# An antibody Fv against aspartyl/glutamyl-tRNA amidotransferase subunit B

The target is aspartyl/glutamyl-tRNA amidotransferase subunit B from Actinomycetes, possibly a single domain of it: MSESATLVVEVHVPLTPDTEVAEGESRFPWIESLVEFTTELDEAGDIFVVEEGDVFNDAYVIVITGADESTLTGIANRVANLPGIPTGVFAVVTDSDAEELGQGTTIEIS

The starting Fv, numbered sequentially along each chain: VH: QVQLVQSGAEVKKPGASVKVSCKAFGYGFTSRSSHWVRQAPGQGLEWVGWISGYNGYANYAQKFQGRVTMTRDTSISTAYMELSRLRSDDTAVYYCARQDRELPLGLIWGQGTMVTVSS VL: DIQMTQSPSSVSASVGDRVTIACRASESISFLLNWYQQRPGKAPQLLIYAADYLASGVPSRFSGSGSGTDFTLTINSLQPEDFATYYCQQFYSKPLTFGGGTKLEIK

All structures and effects described here are computed predictions, untested by experiment.

## Heavy-chain CDR3 and the light-chain edge

Heavy-chain p.Ser31Thr/p.Gln99Tyr with light-chain p.Phe31Leu is predicted to be neutral. Heavy-chain Thr31 reaches target Val50, but Tyr99 gives up glutamine's hydrogen bond to the target Gly53 backbone. Light-chain Leu31 keeps target Arg27 and Phe28 and adds Pro17. Gains and losses may cancel, and the starting design remains the incumbent, the best so far, on which each mutant is built.

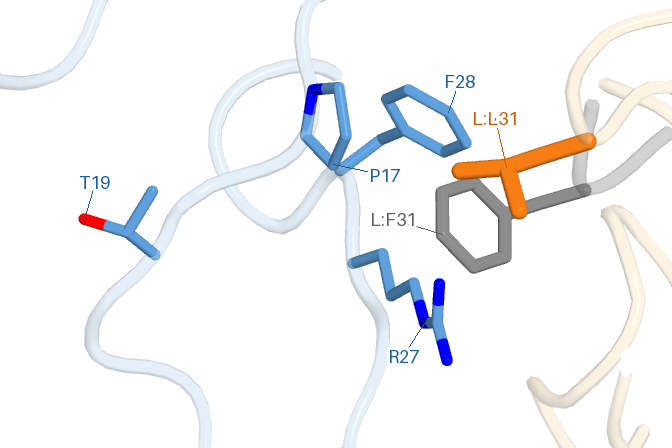
Light-chain p.Phe31Leu near target Pro17, Arg27 and Phe28, with the old side chain gray, the new one orange and target residues blue. These views use one predicted model apiece and draw its polar contacts as dashes; only those that persist from model to model count as bonds in the text.

Heavy-chain p.Arg101Gly with light-chain p.Phe31Tyr/p.Tyr53Ile makes no appreciable predicted difference and is set aside. Glycine forfeits a salt bridge to target Glu52 and a hydrogen bond to Thr39. Light-chain Tyr31 trades target Phe28 for Pro17, while light-chain Ile53 still meets target Ser26. The contacts do not readily explain why losing the arginine is tolerated.

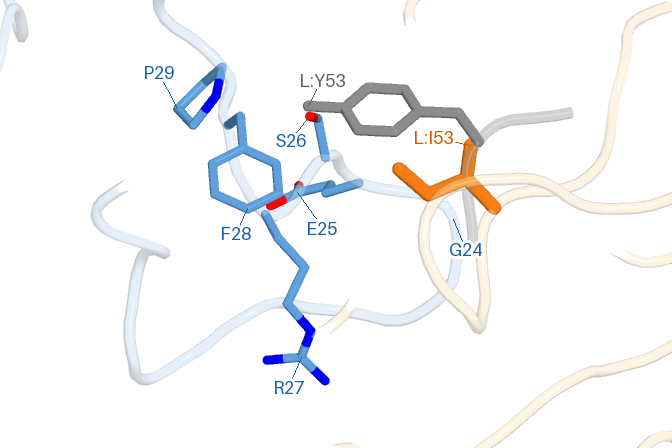
Light-chain p.Tyr53Ile beside target Glu25, Ser26 and Arg27.

## Around the target's Glu99–Leu101 loop

Heavy-chain p.Ser52Met/p.Gly53Ala is expected to help. Neither original residue has a steady partner, whereas the methionine reaches target Leu101 and the alanine grazes Glu51. Nearby, heavy-chain Ser31 and Arg32 engage target Glu52. Added hydrophobic contact or better seating of the neighboring loop could be responsible, and both mutations are carried forward.

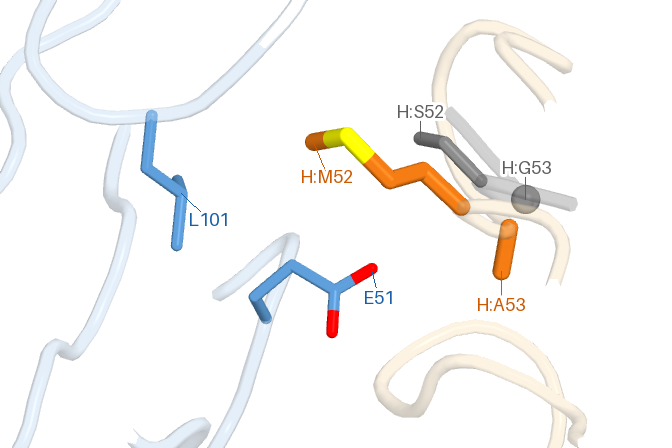
Heavy-chain p.Ser52Met/p.Gly53Ala with target Glu51 and Leu101.

Light-chain p.Phe31Met/p.Tyr53Ile/p.Lys94Arg brings a predicted gain and becomes the incumbent. The methionine loses target Phe28, and the isoleucine only brushes Ser26 and Arg27. The arginine keeps lysine's salt bridge to target Asp54 and adds Glu100. Its broad guanidinium group suits neighboring carboxylates, though this mutant cannot separate the mutations' contributions.

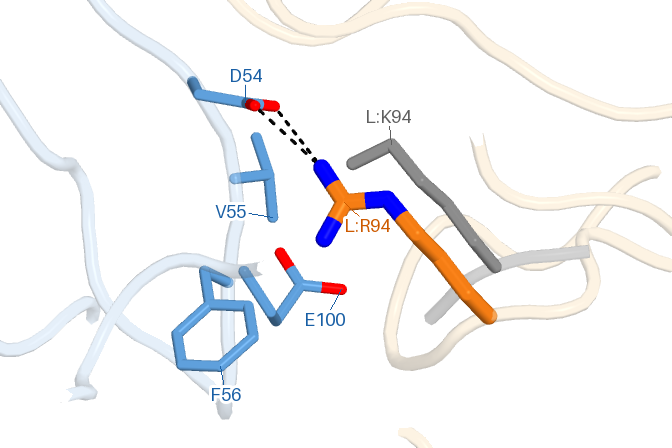
Light-chain p.Lys94Arg with target Asp54, Phe56 and Glu100.

## The acidic Glu51–Asp58 stretch and its flanks

Heavy-chain p.Arg32Gly/p.Met52Ser produces a large predicted loss. Glycine removes arginine's salt bridge to target Glu52 and its hydrogen bond to the Gly53 backbone. Serine falls short of target Glu99 and Glu100, where the incumbent's methionine now rests. Stripping both patches at once probably accounts for the size of the loss.

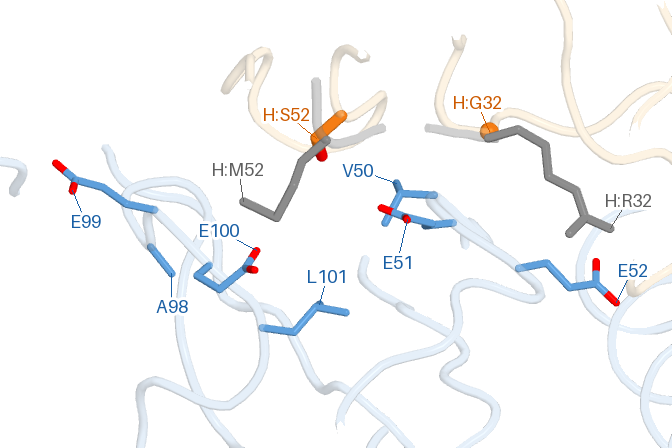
Heavy-chain p.Arg32Gly/p.Met52Ser near target Glu51, Glu52, Glu99 and Glu100.

With heavy-chain p.Arg32Thr/p.Asn55Ser and light-chain p.Ser30Met, the prediction is essentially unchanged, so the incumbent stays. Threonine loses arginine's bonds, and the new serine loses hydrogen bonds to the backbone of target Ser96 and Ala98. Compensation may come from light-chain Met30 meeting target Leu15 and heavy-chain Arg101 pairing with target Asp42. Heavy-chain Arg32 is thus replaceable in at least one setting.

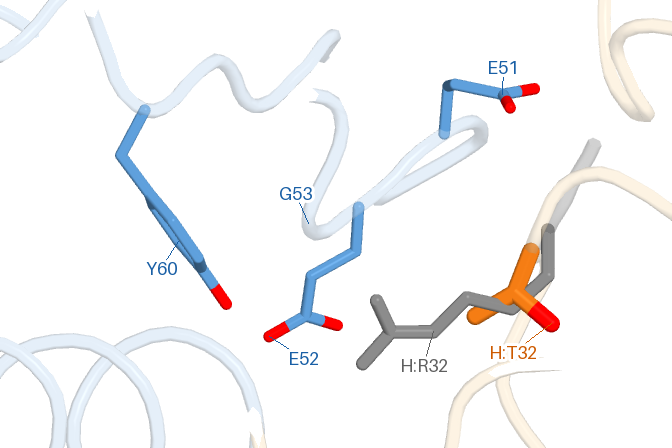
Heavy-chain p.Arg32Thr beside target Glu51, Glu52 and Gly53.

Heavy-chain p.Arg32Tyr/p.Met52Ala plus light-chain p.Tyr92Lys is expected to hurt. The new tyrosine lies against target Glu52 without balancing its charge, and alanine loses target Glu99 and Glu100. The lysine touches target Asp58, as its predecessor does, but forms no salt bridge here and seems to offer little in return.

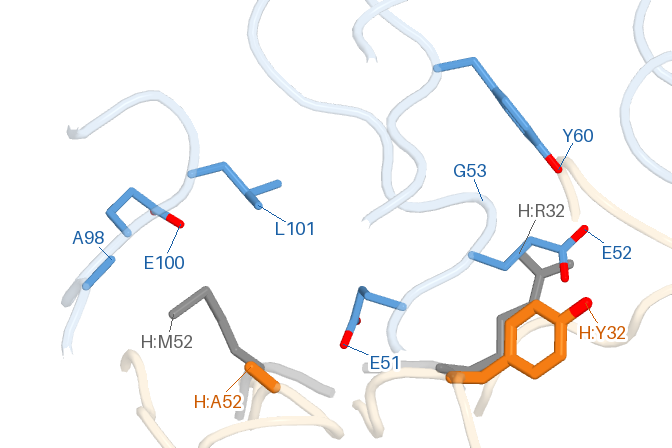
Heavy-chain p.Arg32Tyr/p.Met52Ala with target Glu51, Glu52 and Glu100.

Combining heavy-chain p.Ser31Gln/p.Ser33Gly with light-chain p.Ile53Thr gives a predicted loss. Glutamine adds a hydrogen bond to the target Val49 backbone, while the other mutated positions remain marginal contacts. The cost may be indirect: heavy-chain Arg32 loses its bond to target Gly53, and heavy-chain Trp50 and Met52 lose target Glu100 and Glu99, respectively.

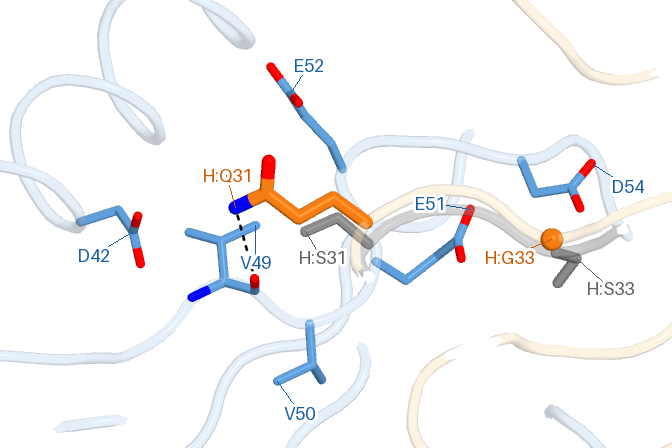
Heavy-chain p.Ser31Gln/p.Ser33Gly near target Val49, Glu51 and Glu52.

Heavy-chain p.Gly28Met/p.Tyr54Phe with light-chain p.Leu32Ile is expected to hurt. Methionine finds no steady partner. Phenylalanine keeps target Val8 and Val50 but exchanges Val63 for Ser96, and isoleucine keeps target Leu15 but exchanges Val55 for Phe28. Heavy-chain Met52 also leaves target Glu99 and Glu100, so no single cause stands out.

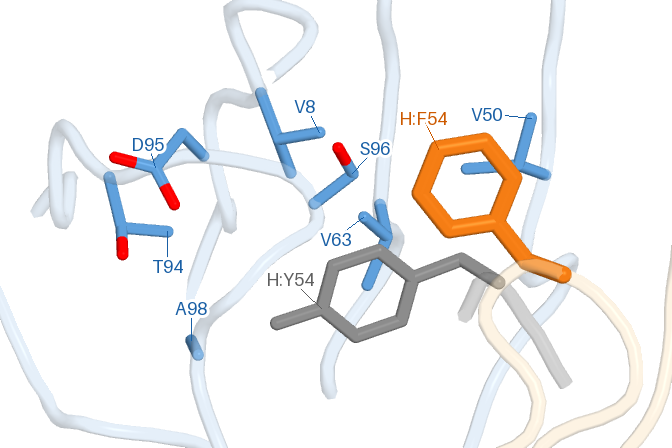
Heavy-chain p.Tyr54Phe among target Val8, Val50, Val63 and Ser96.

For heavy-chain p.Met52Ser/p.Gln99Glu, the predicted loss is large. Serine gives up methionine's contacts, while glutamate replaces a hydrogen bond to the target Gly53 backbone with a negative charge close to Asp54. Repulsion probably compounds the lost packing. Both mutants that restore heavy-chain Ser52 fare far worse, although neither changes it alone.

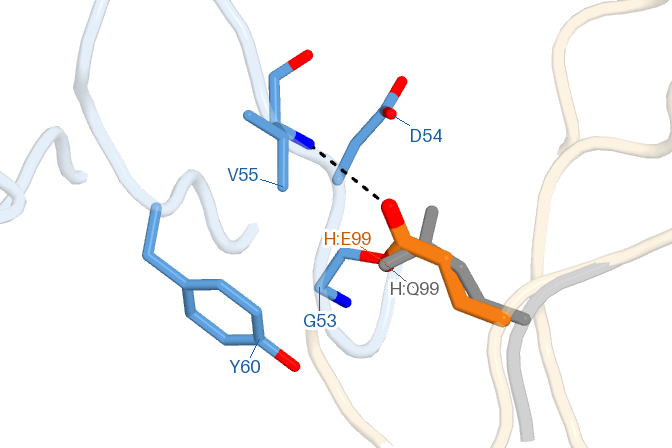
Heavy-chain p.Gln99Glu beside target Gly53, Asp54 and Val55.

Heavy-chain p.Gln99Tyr/p.Leu103Asp with light-chain p.Tyr92Lys is expected to help, and all three mutations enter the incumbent. The new tyrosine gives up the bond to target Gly53 but lies across Asp54 and Val55, and the lysine now forms a salt bridge with target Asp58. Heavy-chain position 103 has no steady contact before or after. The same tyrosine and lysine make fewer interactions in earlier mutants, which suggests that their value depends on their surroundings.

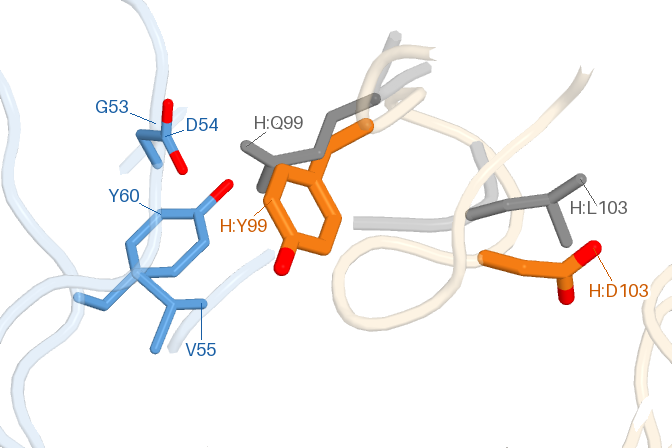
Heavy-chain p.Gln99Tyr/p.Leu103Asp with target Asp54, Val55 and Tyr60.

## Heavy-chain CDR1 and its neighbors

Heavy-chain p.Arg32Ser/p.Tyr57Glu yields a predicted loss. Serine drops arginine's bonds to target Glu52 and Gly53. Glutamate still touches target Glu99 but loses tyrosine's hydrogen bond to that backbone and its contact with Glu100, and an acid probably suits this acidic loop poorly. Light-chain Arg94 also loses its salt bridge to target Asp54.

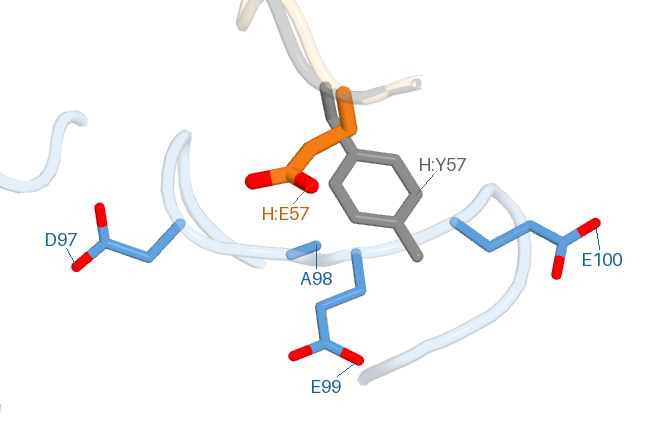
Heavy-chain p.Tyr57Glu near target Asp97, Glu99 and Glu100.

Heavy-chain p.Ser31Arg/p.Arg101Ser together with light-chain p.Leu32Arg is expected to hurt. Heavy-chain Arg31 reaches target Phe48, Val49 and Val50, and light-chain Arg32 keeps target Leu15 while pairing with Asp58. The serine, however, abandons a salt bridge to target Glu52. Since an earlier mutant tolerates glycine at heavy-chain position 101, the contacts leave this result unexplained.

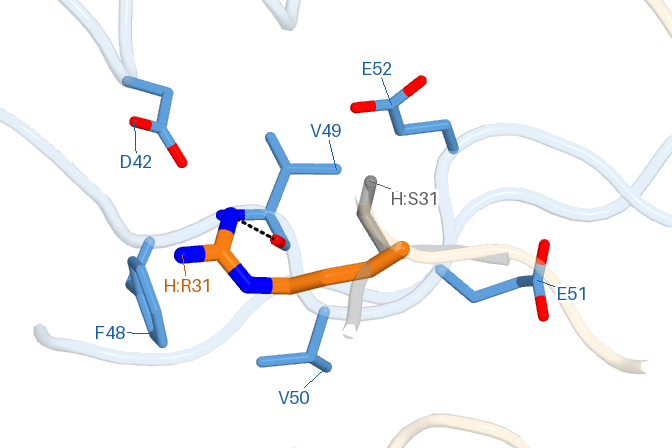
Heavy-chain p.Ser31Arg with target Phe48, Val49, Val50 and Glu52.

The heavy-chain p.Tyr27Lys/p.Ser33Arg mutant shows a predicted loss. Lysine loses tyrosine's glancing contact with target Glu52. Arginine forms salt bridges to target Glu51 and Asp54, where serine hydrogen-bonds to Glu51. Meanwhile, heavy-chain Arg32 and Trp50 lose their hydrogen bonds to target Gly53 and Asp54, so the bulkier residue may disturb an existing network.

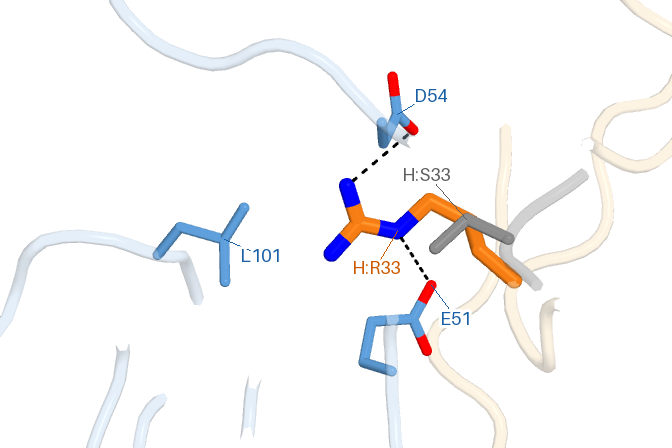
Heavy-chain p.Ser33Arg beside target Glu51, Asp54 and Leu101.

Heavy-chain p.Arg32Tyr with light-chain p.Lys92Asn is expected to hurt. Tyrosine hydrogen-bonds to target Glu52, and asparagine makes a backbone-to-backbone bond with target Asp58, but each displaces a salt bridge. Neutral partners appear to serve these acids less well than the incumbent's positive charges.

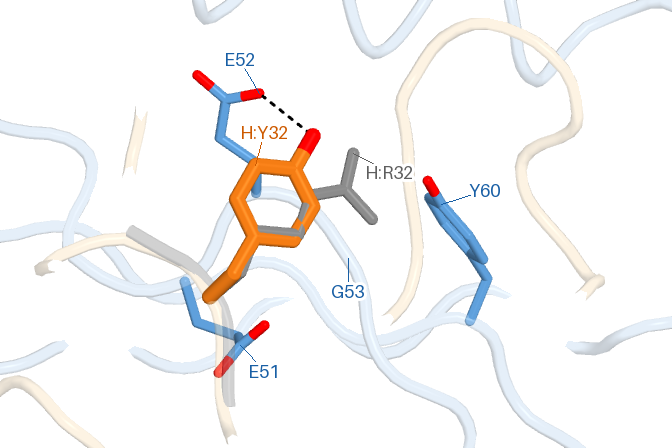
Heavy-chain p.Arg32Tyr near target Glu51, Glu52 and Gly53.

## The whole interface

The best design carries heavy-chain p.Ser52Met/p.Gly53Ala/p.Gln99Tyr/p.Leu103Asp and light-chain p.Phe31Met/p.Tyr53Ile/p.Tyr92Lys/p.Lys94Arg. It represents a large predicted gain over the start, with a confidently modelled interface.

Its sequence: VH: QVQLVQSGAEVKKPGASVKVSCKAFGYGFTSRSSHWVRQAPGQGLEWVGWIMAYNGYANYAQKFQGRVTMTRDTSISTAYMELSRLRSDDTAVYYCARYDREDPLGLIWGQGTMVTVSS VL: DIQMTQSPSSVSASVGDRVTIACRASESISMLLNWYQQRPGKAPQLLIYAADILASGVPSRFSGSGSGTDFTLTINSLQPEDFATYYCQQFKSRPLTFGGGTKLEIK

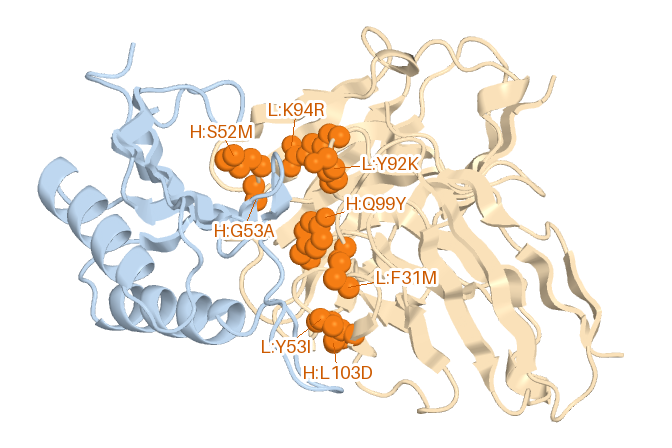
The final complex, with the target pale blue, the binder pale orange and side chains that differ from the start as orange spheres.

The predictions favor well-placed positive charges along the target's acidic stretch: heavy-chain Arg32 at target Glu52, light-chain Arg94 at target Asp54 and light-chain Lys92 at target Asp58. Beside them, small polar heavy-chain Ser31 and Ser33 hydrogen-bond to target Glu52 and Glu51.

They also favor aromatic and nonpolar side chains around those charges. Heavy-chain Tyr99 covers target Asp54 and Val55, heavy-chain Tyr54 meets target Val50, and heavy-chain Tyr57 lies along target Glu99 and Glu100. Heavy-chain Leu105, never mutated, sits among target Leu15, Phe28, Ile31 and Tyr60. Methionine appears preferable to small residues at heavy-chain position 52, although it has no steady contact in the final model.

The predictions disfavor acids at heavy-chain positions 57 and 99, and extra salt bridges bought at the expense of established bonds. Because every mutant combines mutations, each of these preferences remains an inference.